The target was a DUF4625 domain-containing protein from Hymenobacter.

Target sequence: MKRRILLSMGLSGLLSVSCQKEEESKEVFLRVKNTSSYQFDSVYVATPGGTHHYGSLRAGQNSAYSAFTEAYSYAYVRVVVNGQRLVWQPIDYVDPTPLQSGNYTYEVNVTDLATSQLSISLAKP

Starting nanobody, numbered sequentially along the chain: QVQLVESGGGLVQAGGSLRLSCAASGAIFSITIMTWFRQAPGKEREFVAAVISDGSRTTYLPSVKGRFTISRDNAKNTVYLQMSSLKPEDTAVYYCGGVTPGGGPREEYIAYWGQGTQVTVSS

Structure prediction before any mutation:
Amino acid sequence: MKRRILLSMGLSGLLSVSCQKEEESKEVFLRVKNTSSYQFDSVYVATPGGTHHYGSLRAGQNSAYSAFTEAYSYAYVRVVVNGQRLVWQPIDYVDPTPLQSGNYTYEVNVTDLATSQLSISLAKP
Amino acid sequence: QVQLVESGGGLVQAGGSLRLSCAASGAIFSITIMTWFRQAPGKEREFVAAVISDGSRTTYLPSVKGRFTISRDNAKNTVYLQMSSLKPEDTAVYYCGGVTPGGGPREEYIAYWGQGTQVTVSS
């Protein structure tokens, strides 16, 4: 009994379409670095391309990366330190340029715990 | 699904006051920047005011700063625009807008719009 090489044609066609649709060109991989001297008991990030709970993050440590379909040099960032909620949500400046696909780090510092002040800068690996 | 419903518009004499309300339904209001935009006849829609998710910071169109106050009540899922010292140039349809989570208060990042409420300031 002769078997046709149907697998190669069907698989090639499906893979070609999937590859074009599953391009990494739109995904932005974000992590958080705790640049403060405090333990973050909870870290949450929201962008137009998704949300992620990074969990706890020790002083000086990086989180794992998470995928977002769209992000900018700023985001909604919330951390909890000793039961105190600190939020970064800039309103006076918005960079209109979406981040290109790739890996990025929000470096989060606590500039004044008493007044719940965070500072954030964006870094590329 | 998020829906926004504005109310409180109307006719007012110059120098008068109005308070606009925007009731939100749906998820994620508590992390969203809320905005007011306005559109006068024959003009592009323009930013008026925004307030961050916890209500602690605001920004305003320079021409309304000191006259308008944006605020929010997250327990009621409502955003307000208190307008005072109204001028004829404030005549417009006022729109409430909800910013895409993690976006900024620019028209291209408004994920949800209300239907608008007319404000008319007579001279």

All structures and changes in binding described here were computed, not measured.

## Mutant 1: G104I

G104, in the binder's CDR3 loop, formed a backbone hydrogen bond with target Y74. Per the model, G104I probably left recognition of the target intact. The isoleucine lay against target Y72 and Y93, but the binder shifted, losing that bond and another between its Y109 and target Y72. Gains and losses may have cancelled, and the starting nanobody remained the working design.

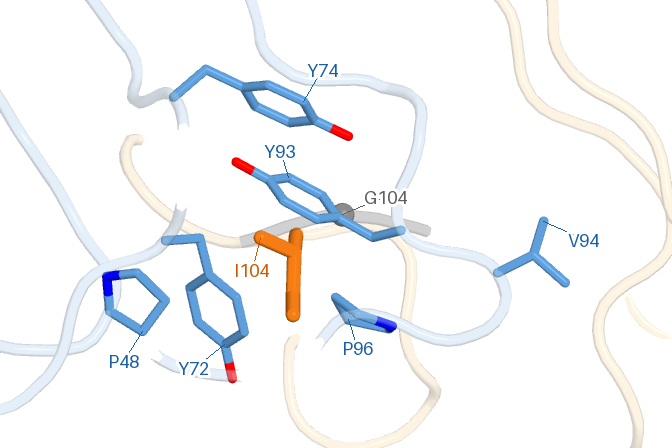
G104I near target Y72, Y74 and Y93, with the old residue gray, the new one orange and target residues blue. Throughout, dashed lines are the polar contacts of just the one model drawn; a bond that most other predictions lack is treated as absent in the text.

## Mutant 2: I33P and G104F

I33P altered a CDR1 residue resting against target Q89, while G104F replaced the glycine bonded to target Y74. Once both were made, the predicted interaction was about as strong as before. P33 still met Q89, and F104 contacted target Y72, Y74, P90 and P96. The broader contact brought no net benefit in this pairing, and neither mutation was kept.

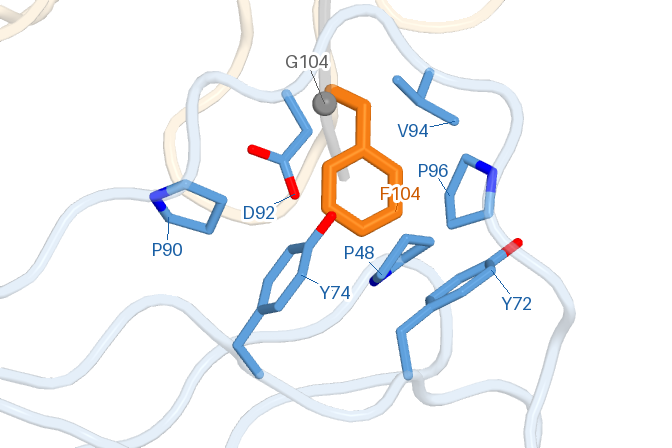
G104F among target Y72, Y74, P90 and P96.

## Mutant 3: V51I and P101S

V51 in CDR2 grazed target I91, and P101 in CDR3 grazed target A46, T47 and P48. Binding of the double mutant was assessed as weaker than that of the working design. It could not be placed reliably on the target. Losing proline may have loosened CDR3, though V51I could also have been responsible.

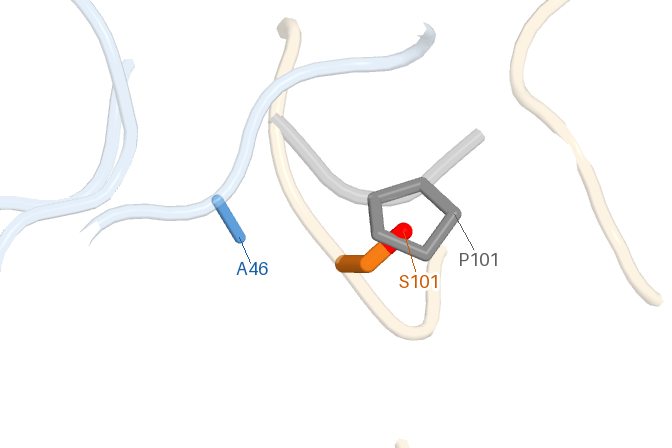
P101S beside target A46.

## Mutant 4: T58R and P101R

Arginines replaced T58 in CDR2, which brushed target I91, and P101, at the edge of target A46, T47 and P48. This mutant was predicted to be a much weaker binder than the working design. No dependable complex emerged. Long, charged side chains may have been hard to accommodate, but their effects could not be separated.

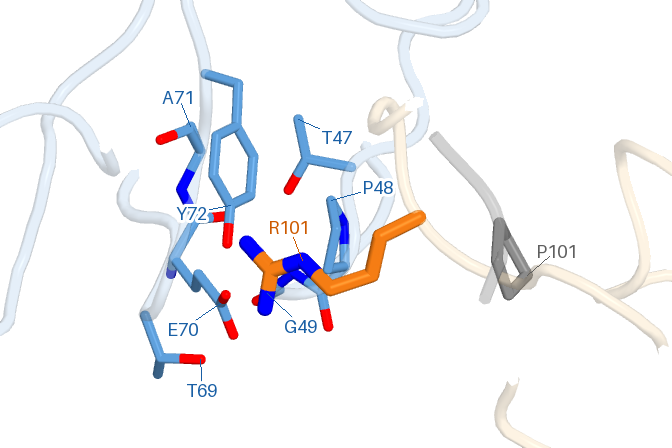
P101R overlaid on the earlier design's pose, near target T47, P48, E70 and Y72.

## Mutant 5: I31T and S53D

I31 in CDR1 and S53 in CDR2 both made backbone hydrogen bonds to target Q89, and the serine side chain bonded to it too. With I31T and S53D in place, the modelled engagement was far worse. The binder's position became uncertain, possibly because the bonding around Q89 was disturbed: aspartate, for instance, lacks serine's hydrogen-donating hydroxyl.

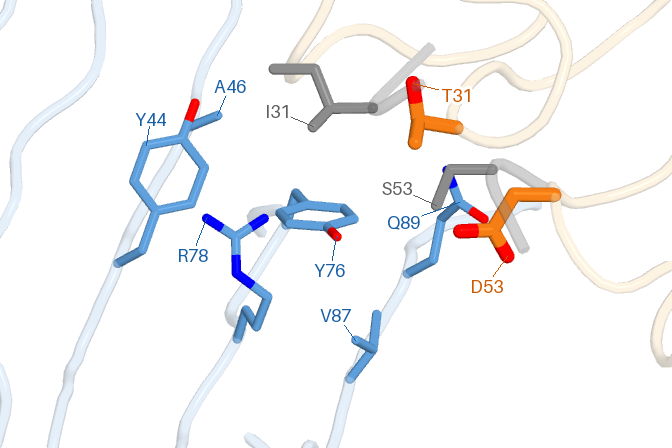
I31T and S53D near target Y44, Y76 and Q89.

## Mutant 6: I52T and Y109F

I52 in CDR2 rested against target Q89 and I91, while Y109 in CDR3 lay against target Y72 and hydrogen-bonded to it. Per the model, I52T with Y109F probably enhanced recognition. T52 retained the I91 contact, and F109 met target Y72, V94 and P96. A ring without a hydroxyl may suit this largely nonpolar patch, although neither mutation was tested alone. Both entered the working design.

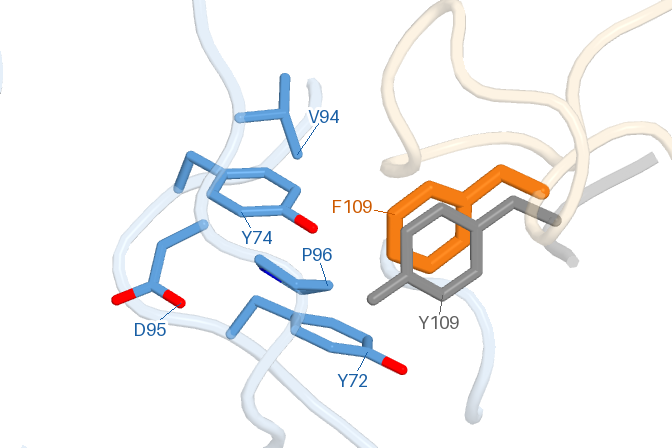
Y109F beside target Y72, V94 and P96.

## Mutant 7: I31L and V99M

Binder I31 now leaned on target Y76 as well as bonding to Q89, whereas V99 in CDR3 had no consistent target contact. Once I31L and V99M were made, the predicted interaction was severely undermined. With no trustworthy complex to inspect, the cause was unclear; an altered fit at Y76 and a reshaped CDR3 base were both plausible.

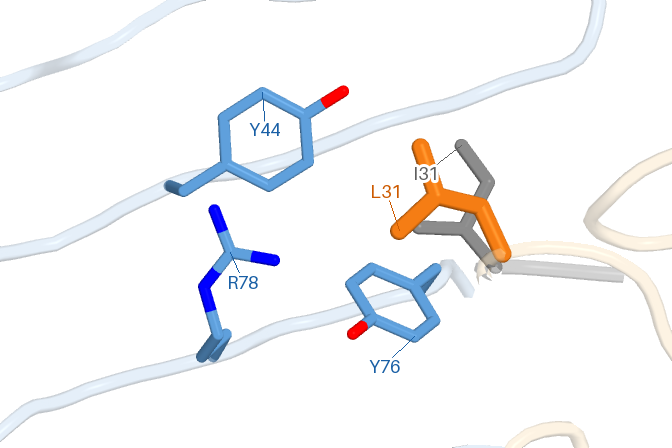
I31L overlaid on the earlier design's pose, near target Y44, Y76 and R78.

## Mutant 8: P101E

Glutamate replaced the CDR3 proline that skimmed target A46, T47 and P48. Computed binding was far weaker than that of the working design. E101 formed salt bridges with target R78 and R85 and a hydrogen bond with Y76, but the binder moved, and its I31 and S53 lost their bonds to target Q89. New bonds to Q89 from binder T32 and G103 apparently did not compensate. The proline may have mattered mainly by shaping the loop.

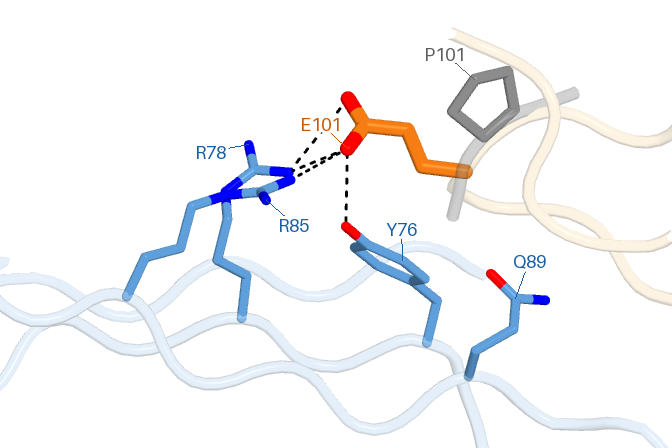
P101E near target Y76, R78, R85 and Q89, with the old binder overlaid on the new pose.

## Mutant 9: P105V

P105 in CDR3 sat against target I91. As a variant of the working design, P105V was a weaker binder in the prediction. Valine still touched I91, so the contacts did not explain the loss. Proline's ring restricts the backbone, and that stiffness may have been useful here.

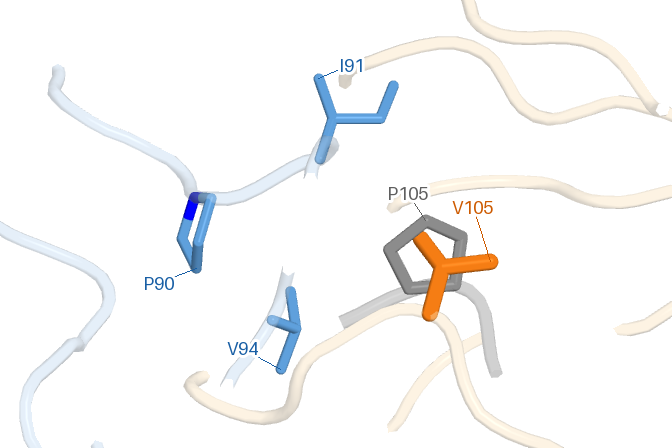
P105V beside target P90, I91 and V94.

## Mutant 10: G102Q

G102 in CDR3 lightly touched two target stretches, A46 to P48 and Y74 to Y76. With G102Q in place, the target was predicted to be engaged less well. Glutamine reached target T47, but the binder shifted and its T100 left target P48. There was probably too little room for a side chain in the original arrangement.

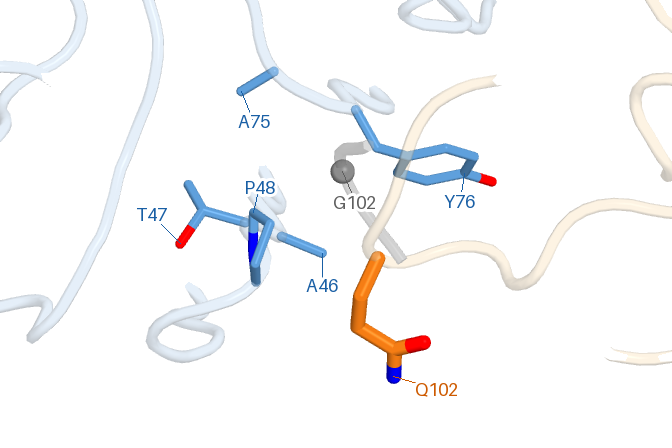
G102Q near target A46, T47, P48 and Y76.

## Mutant 11: I31L

This mutation changed only the CDR1 isoleucine that contacted target Y76 and Q89. Per the model, I31L probably impaired recognition. Leucine kept the backbone bond to Q89 but lost the packing against Y76, suggesting that side-chain shape mattered. Elsewhere, binder T100 left target P48, and binder T59 traded packing for hydrogen bonds. The larger loss in mutant 7 implied that V99M had done additional harm there.

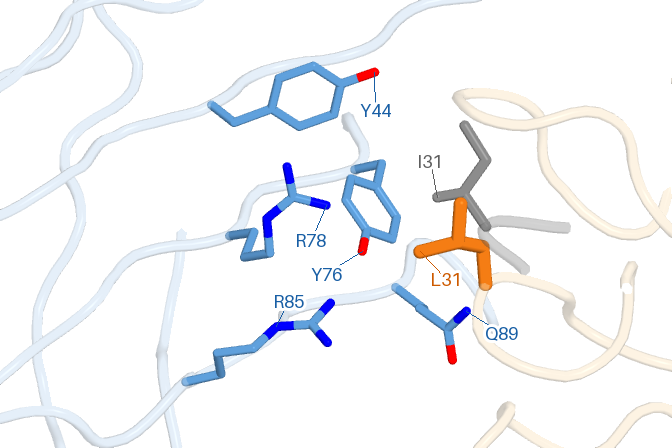
I31L near target Y44, Y76 and Q89.

## Mutant 12: G102L

Leucine replaced the CDR3 glycine lying close to target P48 and Y74. Once G102L was made, the computed interaction was greatly weakened. No reliable binding arrangement was found. Since polar glutamine had also fared poorly, bulk seemed a likelier cause than polarity.

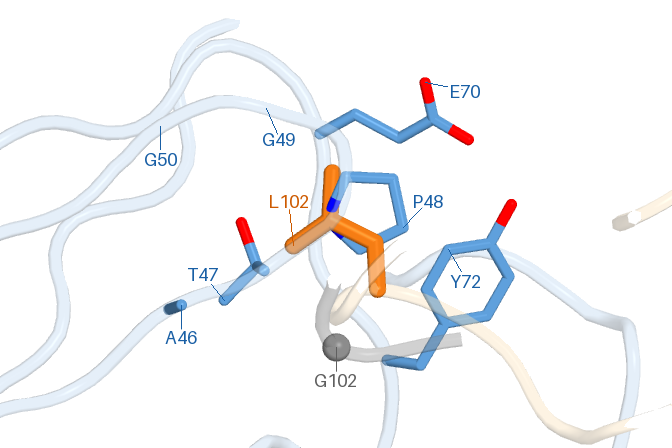
G102L overlaid on the earlier design's pose, near target A46, T47, P48 and Y72.

## Mutant 13: V51E and F109Y

V51E changed a CDR2 residue that scarcely reached target I91, and F109Y restored the hydroxyl to the ring facing target Y72, V94 and P96. Binding was assessed as far weaker than that of the working design. Y109 now contacted target P48 and hydrogen-bonded to E70 and Y72, while binder T100 lost its P48 contact. E51 gained no partner. Leaving the nonpolar patch, adding an unpaired charge, or both could have caused the decline.

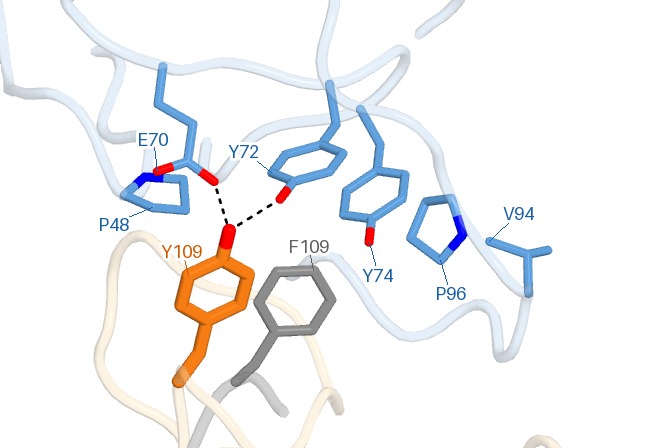
F109Y among target P48, E70, Y72, V94 and P96.

## Mutant 14: S53D and T59I

In CDR2, S53 hydrogen-bonded to target Q89 and T59 lay against target I91. The double mutant was predicted to be a weaker binder. I59 touched target I91 and D92, but the binder shifted, D53 held no lasting contact, and binder I31 lost its bond to Q89. Both mutants containing S53D had now declined, which pointed to a role for serine without isolating it.

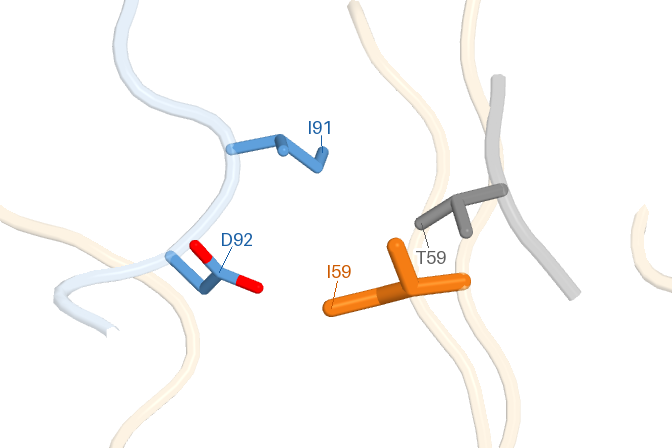
T59I beside target I91 and D92.

## Mutant 15: G104W

In the working design, G104 made only glancing contact with target Y74 and V94. With G104W in place, the modelled engagement was worse. Tryptophan spread across target P48, Y72, Y93 and P96, while binder T100 lost contact with P48. As in the earlier mutants at this position, new packing seemed to come at a price, perhaps glycine's backbone freedom.

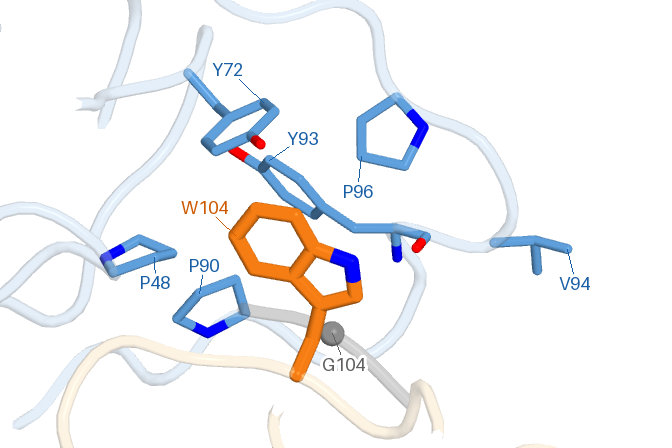
G104W among target P48, Y72, Y93 and P96.

## Mutant 16: G102T

Threonine put a short, branched side chain on the CDR3 position that skirted target A46 to P48 and Y74 to Y76. Per the model, G102T probably impaired recognition severely. The complex could not be modelled with confidence. Together with glutamine and leucine, this suggested a need for glycine's small size or its unusual backbone angles.

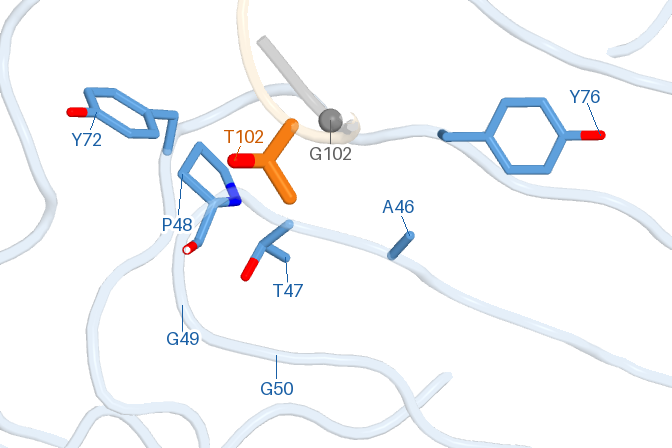
G102T overlaid on the earlier design's pose, near target A46, T47, P48 and Y76.

## Mutant 17: G103A

G103 in CDR3 brushed target P48 and Y74. Once G103A was made, the predicted interaction was strengthened. Alanine kept those light contacts and just reached target P90, a difference too small to explain the gain clearly. Its methyl group may have filled a small gap or steadied the glycine-rich loop. G103A joined the working design.

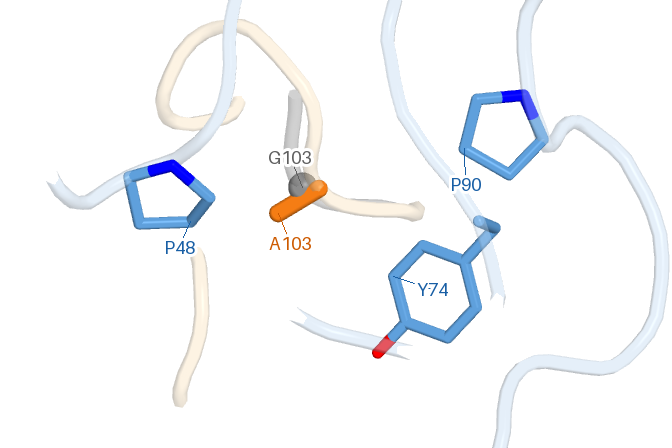
G103A near target P48, Y74 and P90.

## Mutant 18: I33R

I33 in CDR1 now lay across target Q89, P90 and I91. Computed binding of the I33R mutant was far weaker than that of the working design. It had no convincing placement, probably because a long, charged side chain fitted poorly against proline and isoleucine.

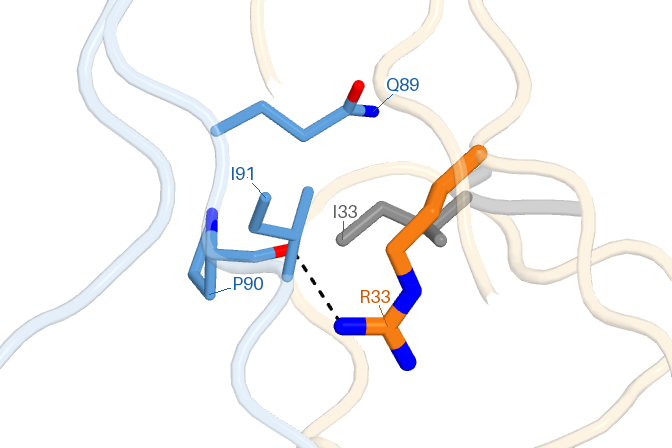
I33R beside target Q89, P90 and I91.

## What the predictions favored

The best design carried I52T, G103A and Y109F. It was predicted to bind far better than the starting nanobody, with moderate confidence in the modelled interface.

Its sequence: QVQLVESGGGLVQAGGSLRLSCAASGAIFSITIMTWFRQAPGKEREFVAAVTSDGSRTTYLPSVKGRFTISRDNAKNTVYLQMSSLKPEDTAVYYCGGVTPGAGPREEFIAYWGQGTQVTVSS

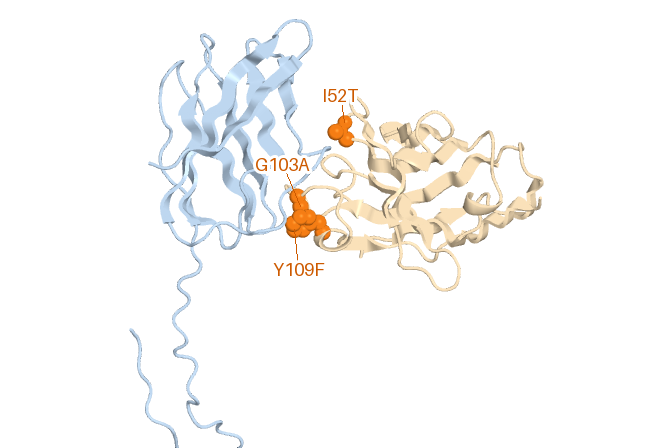
The final complex, with the target pale blue, the binder pale orange and the side chains changed by I52T, G103A and Y109F as orange spheres.

The predictions favored a binder anchored on target Q89 and I91. Binder I31, S53 and R57 supplied hydrogen bonds to Q89, while I33, T52, R57, T59 and P105 gathered around I91. The preferred side chains here were isoleucine at 31, against target Y76, a compact nonpolar residue at 33, and probably a small hydroxyl-bearing residue at 53. A second patch, target Y72, V94 and P96, was covered by binder R106 and F109, with phenylalanine at 109 favored in combination with threonine at 52.

In CDR3, the predictions favored proline at 101 and 105, glycine at 102 and alanine at 103, with T100 resting on target P48. They argued against larger residues at 102, tryptophan at 104 and the charged replacements tried at 33 and 101. Extra contacts, even salt bridges, did not improve predicted binding when the existing bonds to target Q89 were lost.